Client: The target is an Sm domain-containing protein from Entamoeba: MSKLSWHATASLLEDVDWPFYVVVTYGHGYQYFSGILRTFDKYGNISLSDCQEHIYFNGFQAHKPLGKVLTVFGDSVAMCGRYDKTKSKNIPEKPFAELEREYKKSVTF

The starting nanobody, numbered sequentially along its chain: EVQLVESGGGLVQTGDSLRLSCAASGSLDFVLEMAWFRQAPGKQRELVARVFFGGSTDYADFAKVRFTISRDTAKQTVYLQMSSLRPEDTAVYYCAVKAIYYQYWGQGTQVTVSS

Computed backbone of the complex, before any changes:
Amino acid sequence: MSKLSWHATASLLEDVDWPFYVVVTYGHGYQYFSGILRTFDKYGNISLSDCQEHIYFNGFQAHKPLGKVLTVFGDSVAMCGRYDKTKSKNIPEKPFAELEREYKKSVTF
Amino acid sequence: EVQLVESGGGLVQTGDSLRLSCAASGSLDFVLEMAWFRQAPGKQRELVARVFFGGSTDYADFAKVRFTISRDTAKQTVYLQMSSLRPEDTAVYYCAVKAIYYQYWGQGTQVTVSS
């Protein structure tokens, strides 16, 4: 194993038990999750507790608690890092089901 | 404040090519995708093409053969190469960028294809 794997692991160790966010992609769509970073492995798979799913669409945001530990496959991660809720504080809220319906039928992003 | 600026539109004839460009006039946050949309008179805005953060692309059926999306991430710029233009391609073409929290739209550039 190269020292590169150790440095990456050490970076994630600093984030364990902190608020964390992850943006995942499945083909042409995105999902946004926040939670507390609990575990990670050498393949970049991570687990989050106290998770929420987020939608950011058409100038609105929405949030839905997931209720369970979320495991995210490392190959699907577009971006992740410490979660800072102040970065979206000025974006108006909508009910999650409403924004989700708008997003799923959208011809825009 | 970030603004997207399109250029390269104009009046051309059937069969011509055009290359549209779109550049951000400020620093964008992390970019998840860049895209081109179009809106013809009396029609709804529709996706033309998009390029994702990893470089993969997605095209509308009408664009798959004749149009190519590309980007220069260092310049925060996205391009649309349009070939074999037809009168039905006449529309205002809009650049769009999806960052993590915000979506940005350009003002549009007119493309008109005469018979």

Consultant: Every structure and binding effect described here is a computed prediction rather than a measurement.

Client: How does the first trial, with binder mutations E33D and G54S, fare?

Consultant: It ranks better and becomes the running best. In CDR1, the shorter aspartate still grazes target Y30 but no longer reaches F109. In CDR2, serine hydrogen-bonds to the backbone of target G27, where glycine had no steady contact. Binder F30 gains packing on target A78, while some contacts elsewhere go. Neither mutation can be credited alone.

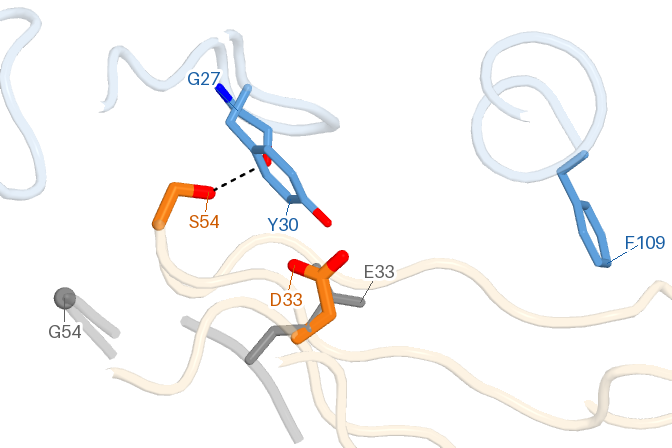
E33D and G54S near target G27, Y30 and F109, with old side chains gray, new ones orange and target residues blue. In every panel, a dashed line is a polar contact in that particular model; a bond that most other predictions lack is treated as absent in the text.

Client: What about F30V in CDR1 with R50Y in CDR2?

Consultant: That ranks far worse, with no reliable placement on the target. Binder F30 lies against target M1, A78 and M79, and R50 hydrogen-bonds to the backbone of target S106. Valine offers less hydrophobic surface and tyrosine lacks arginine's flexible, charged tip, so either could be responsible.

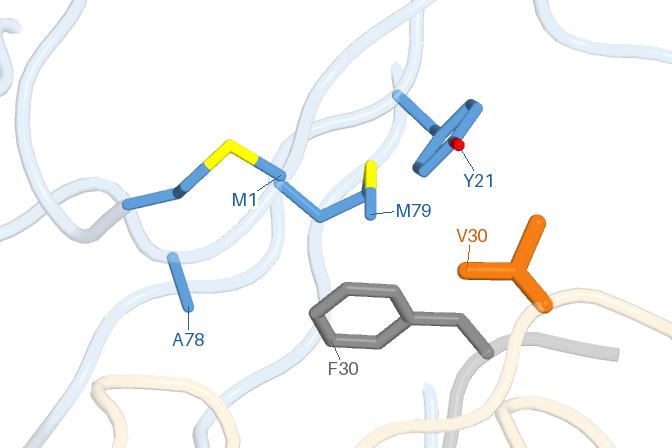
F30V with target M1, Y21, A78 and M79.

Client: And L32R with F53L?

Consultant: Far worse again, and the binding arrangement is uncertain. In the running best, L32 of CDR1 rests on target Y30, and F53 of CDR2 on target A78. Arginine may bring an unwelcome charge to an aromatic surface, though its effect cannot be separated from the leucine's.

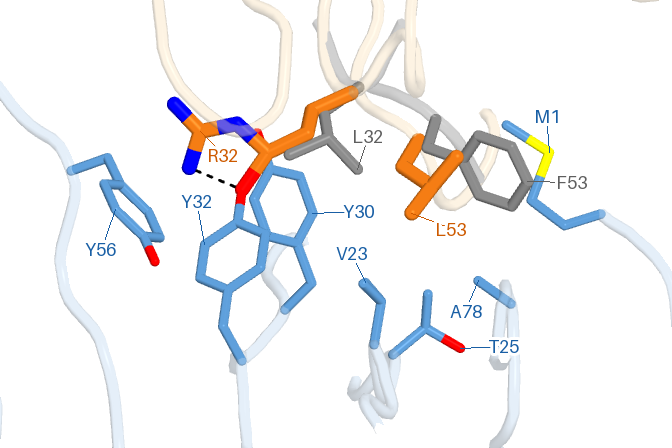
L32R and F53L among target V23, Y30, Y32 and A78.

Client: Next are F52K and S54G, both in CDR2.

Consultant: This pair ranks better, so both are carried forward. Lysine only brushes target H28 and Y30, whereas phenylalanine packed against H28, and restoring glycine gives up the bond to target G27. Elsewhere, binder L32 gains target V23, F37 regains target T108, and F30 trades target A78 for K87. The benefit may come from how the whole binder settles, since the mutated residues themselves make less contact.

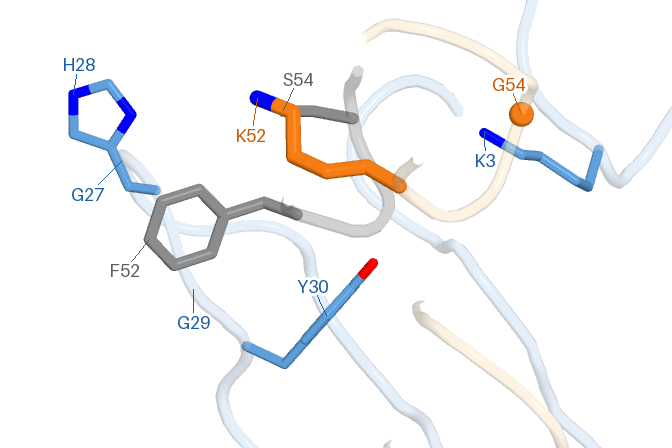
F52K and S54G beside target G27, H28 and Y30.

Client: What happens with Y102K and Q103F in CDR3?

Consultant: The design ranks far worse. Binder Y102 leans on target I91, while Q103 hydrogen-bonds to the backbone of target Y56 and N58 and touches F109. Neither replacement holds a steady contact, and framework residues F37 and W105 lose target T108. Phenylalanine's side chain cannot make those bonds, and lysine lacks a flat ring for packing, so both may contribute.

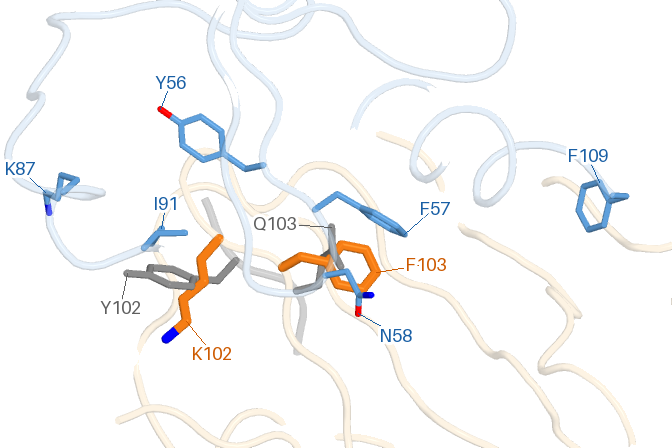
Y102K and Q103F with target Y56, N58, I91 and F109.

Client: How do G54E and I100F do?

Consultant: They rank worse. Glutamate, like glycine, finds no steady partner. In CDR3, phenylalanine covers the same hydrophobic target patch as isoleucine, formed by Y21, V23, Y32, Y56 and M79, and adds a backbone hydrogen bond to target Y32. Binder F30 loses target K87, but other contacts appear, so the drop has no clear explanation.

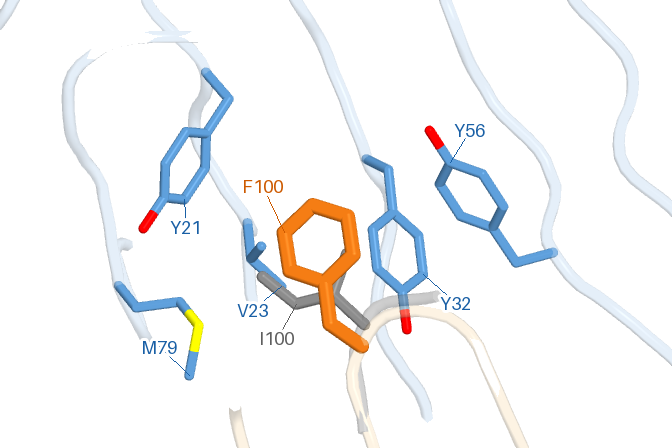
I100F against target Y21, V23, Y32, Y56 and M79.

Client: Suppose the mutations are L32I and K52L.

Consultant: The result ranks far worse. Isoleucine keeps leucine's contacts with target V23, Y30 and Y32, while the new L52 meets target A78 instead of skimming H28 and Y30. The binder shifts, pulling its A35 and A96 off target F109 and its F37 off T108. Those losses at the target's tail plausibly outweigh the added hydrophobic contact.

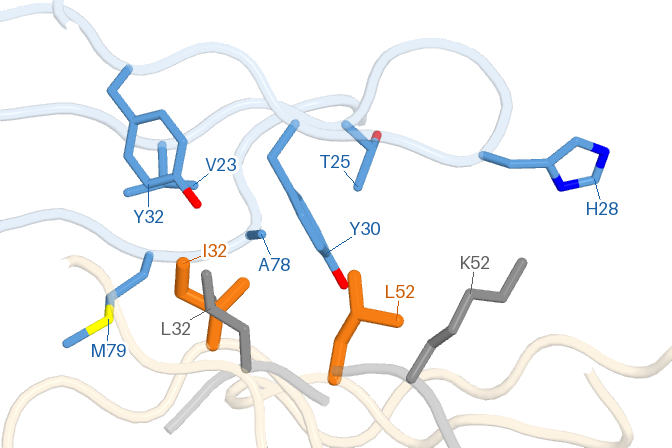
L32I and K52L near target V23, H28, Y30, Y32 and A78.

Client: What does F53Q with A96Y give?

Consultant: A design that ranks worse. Glutamine retains the backbone hydrogen bond to target Y30 and the contact with A78, but not phenylalanine's packing on Y30 and M79. At the base of CDR3, A96 touches target F109, whereas tyrosine has no lasting partner. Binder A35 and F37 also lose F109, although L47 picks it up. A bulky residue at 96 may displace that ring.

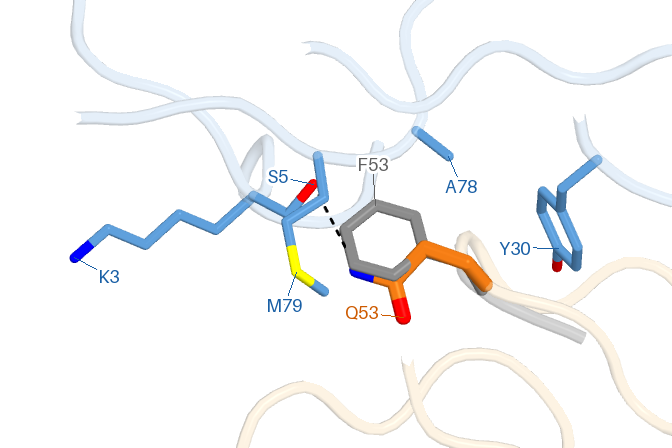
F53Q with target Y30, A78 and M79.

Client: And F53W with A96N, at the same positions?

Consultant: This also ranks worse. Tryptophan keeps only target M79, losing Y30 and A78. Asparagine fails to hold target F109, binder A35 and Q103 lose it too, and W105 leaves target T108. Both replacements for A96 thus accompany a looser hold on the tail, suggesting that alanine leaves room for F109, though position 53 changes each time.

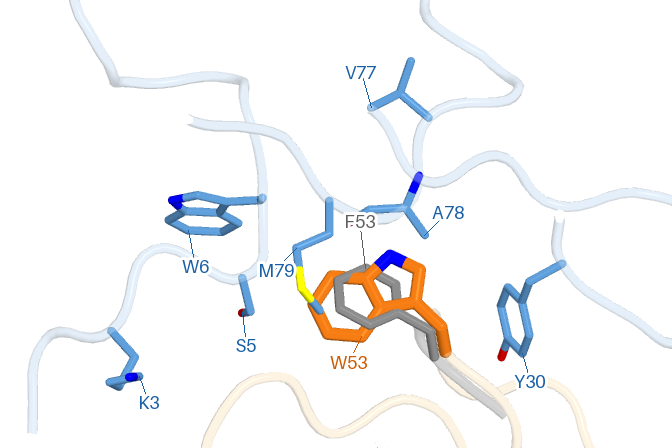
F53W near target W6, Y30, A78 and M79.

Client: How about K52L paired with Y102F?

Consultant: Compared with the running best, it ranks worse. Leucine merely grazes target Y30, and phenylalanine rests on target I91 as tyrosine does. Binder D33 gains target F109, but F37 and W105 lose T108. Both trials containing K52L weaken contact with the tail, hinting that lysine suits this position better than leucine.

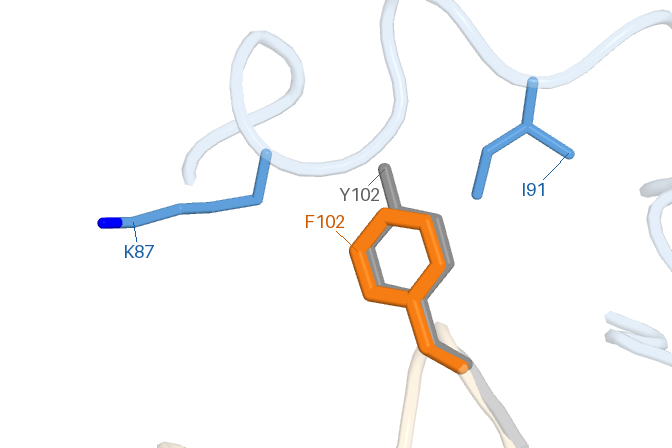
Y102F beside target K87 and I91.

Client: What if Y102F comes with V31A?

Consultant: Then the design ranks far worse. In CDR1, alanine loses valine's light touch on target M79, while F102 again keeps target I91. Despite gains elsewhere, binder F30 loses target K87, F53 loses M79 and I100 loses V23. V31 might support the loops around it, or the tyrosine hydroxyl might matter in a way the contacts do not reveal.

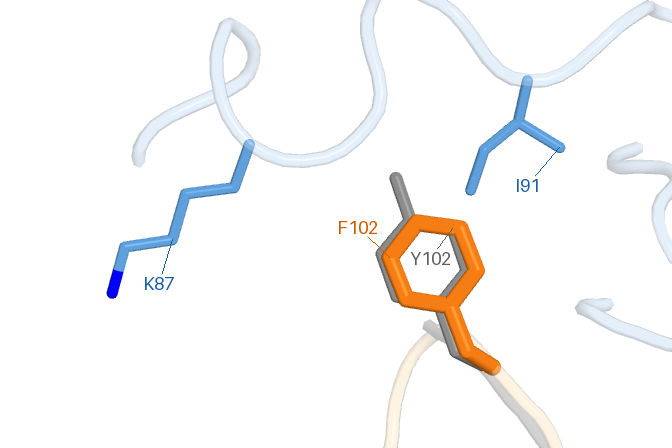
Y102F with target K87 and I91.

Client: Where do F53V and Q103E land?

Consultant: They rank better and give a new running best. Valine keeps only target A78, giving up Y30 and M79. Glutamate hydrogen-bonds to the backbone of target N58 but drops glutamine's contacts with Y56 and F109. Meanwhile, binder L32 reaches target M79, and K98 bonds to the backbone of target Y56. Neighbours appear to take over the vacated contacts, though which mutation helps is unresolved.

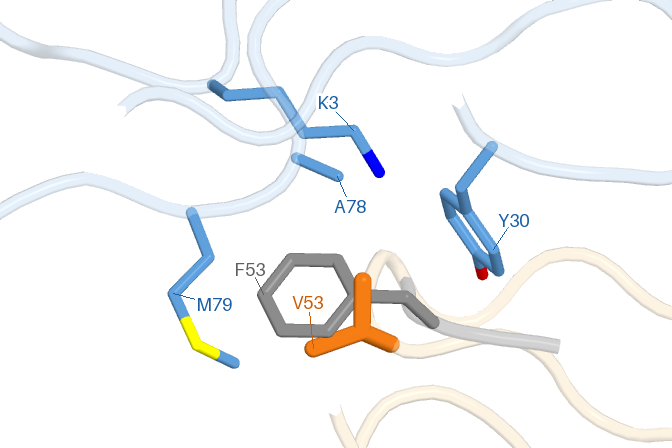
F53V near target Y30, A78 and M79.

Client: What is the effect of G54S with V97I?

Consultant: The ranking is about the same, so neither is kept. Glycine brushes target M1, while serine has no steady contact and does not recover its earlier bond to target G27. In CDR3, isoleucine grazes target F109 just as valine does. Binder F37, V53 and K98 lose contacts without an evident net cost.

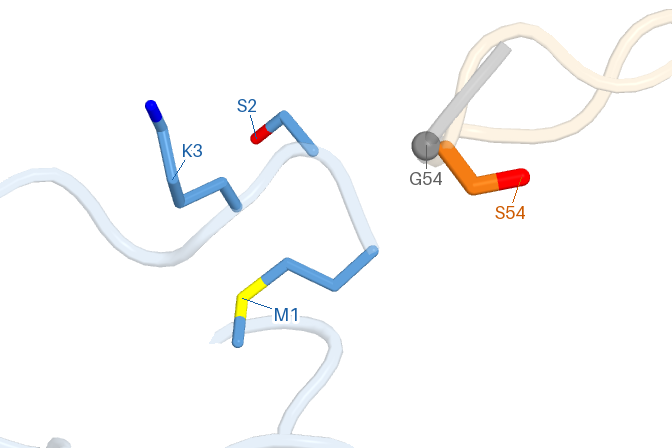
G54S beside target M1, S2 and K3.

Client: And D33P with Y101F?

Consultant: That variant ranks far worse and has no dependable bound position. In the running best, D33 hydrogen-bonds to target Y30 and packs against it and F109, while Y101 of CDR3 nestles among target Y56, K87, S88 and I91. Proline removes the carboxylate and constrains the backbone, and phenylalanine removes a hydroxyl. Either could be costly.

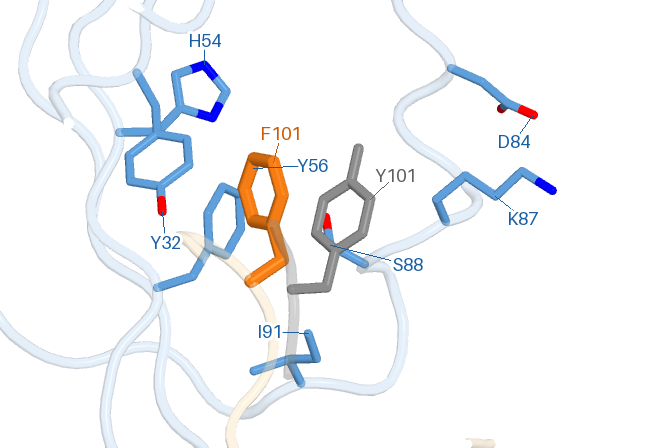
Y101F laid onto the earlier design's pose, with target Y56, D84, K87, S88 and I91.

Client: How does Y101F do alongside V31L?

Consultant: It too ranks far worse, with its placement unresolved. Binder V31 has only marginal contact with target M79, and no new contacts can be trusted. Since both trials share Y101F, the hydroxyl may matter near the polar target residues K87 and S88. However, both substitutions at 31 also accompany large drops, so V31L remains a suspect.

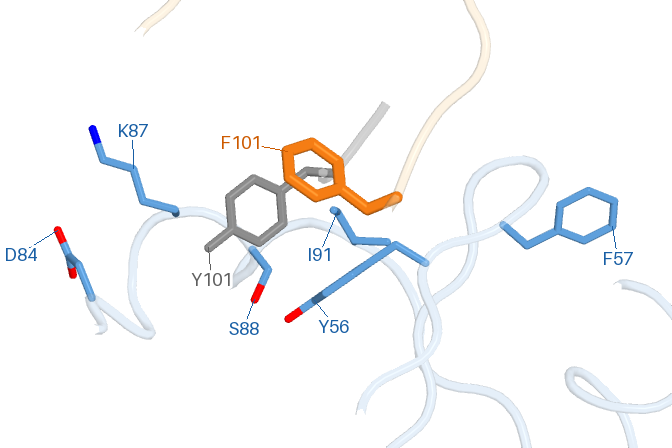
Y101F overlaid on the earlier design's pose, among target Y56, K87, S88 and I91.

Client: What about L32M and G54R?

Consultant: Together they rank worse. Methionine keeps target V23, Y30 and M79 but loses Y32. Arginine, replacing glycine's faint contact with target M1, hydrogen-bonds to the backbone of target D75 and lies against A78. Binder W105 loses target T108. The new bond apparently does not compensate, perhaps because leucine fits the hydrophobic patch more closely.

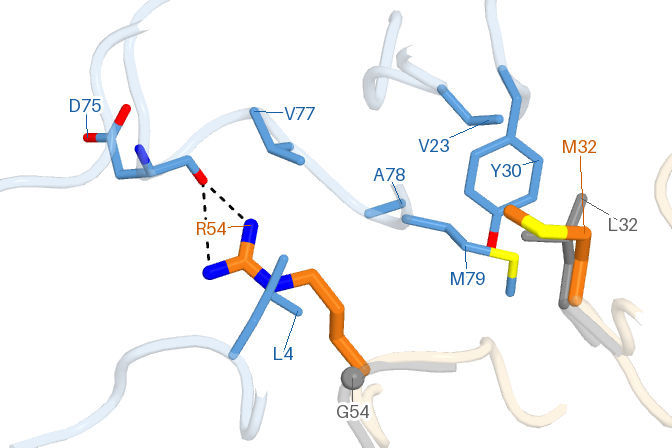
L32M and G54R with target V23, Y30, D75, A78 and M79.

Client: Which design is best overall?

Consultant: The one carrying E33D, F52K, F53V and Q103E. It ranks far better than the start, with moderate confidence in its predicted interface.

Its sequence is: EVQLVESGGGLVQTGDSLRLSCAASGSLDFVLDMAWFRQAPGKQRELVARVKVGGSTDYADFAKVRFTISRDTAKQTVYLQMSSLRPEDTAVYYCAVKAIYYEYWGQGTQVTVSS

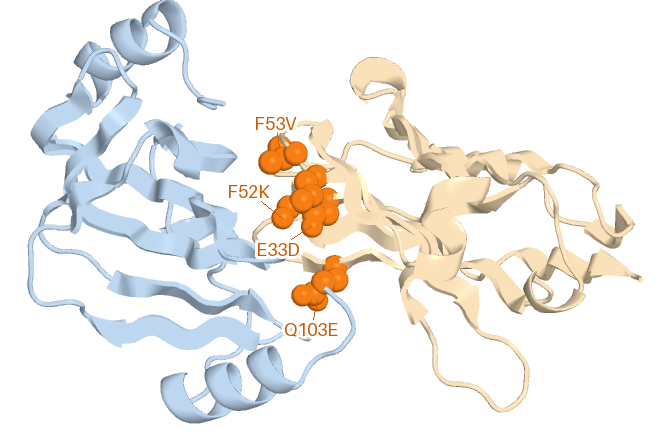
The whole final complex, with the target pale blue, the binder pale orange and side chains that differ from the start as orange spheres.

Client: So what does this target want from a binder?

Consultant: The predictions favor hydrophobic cover for the target patch of Y21, V23, Y30, Y32, Y56 and M79, supplied by binder F30, L32 and I100, with V53 on neighbouring A78. They favor enclosing the target's tail, T108 and F109, with small binder residues A35 and A96, aromatic F37 and W105, and the long K98. Tyrosines at binder 101 and 102 meet target I91, with Y101 also reaching Y56, K87 and S88.

The preferred polar links run from binder D33 to target Y30, D58 to target H28, and K98 and E103 to the target backbone at Y56 and N58. Binder V31, K52 and G54 suit the edges despite little direct contact.

Because mutations come in pairs, the cautions are tentative. The predictions disfavor shrinking binder F30, replacing L32 or V31, enlarging A96, removing either CDR3 hydroxyl at 101 or 102, and placing leucine at 52, a charge at 54 or phenylalanine at 103. An extra contact alone is a poor guide to predicted binding, especially when the hold on the target's tail loosens.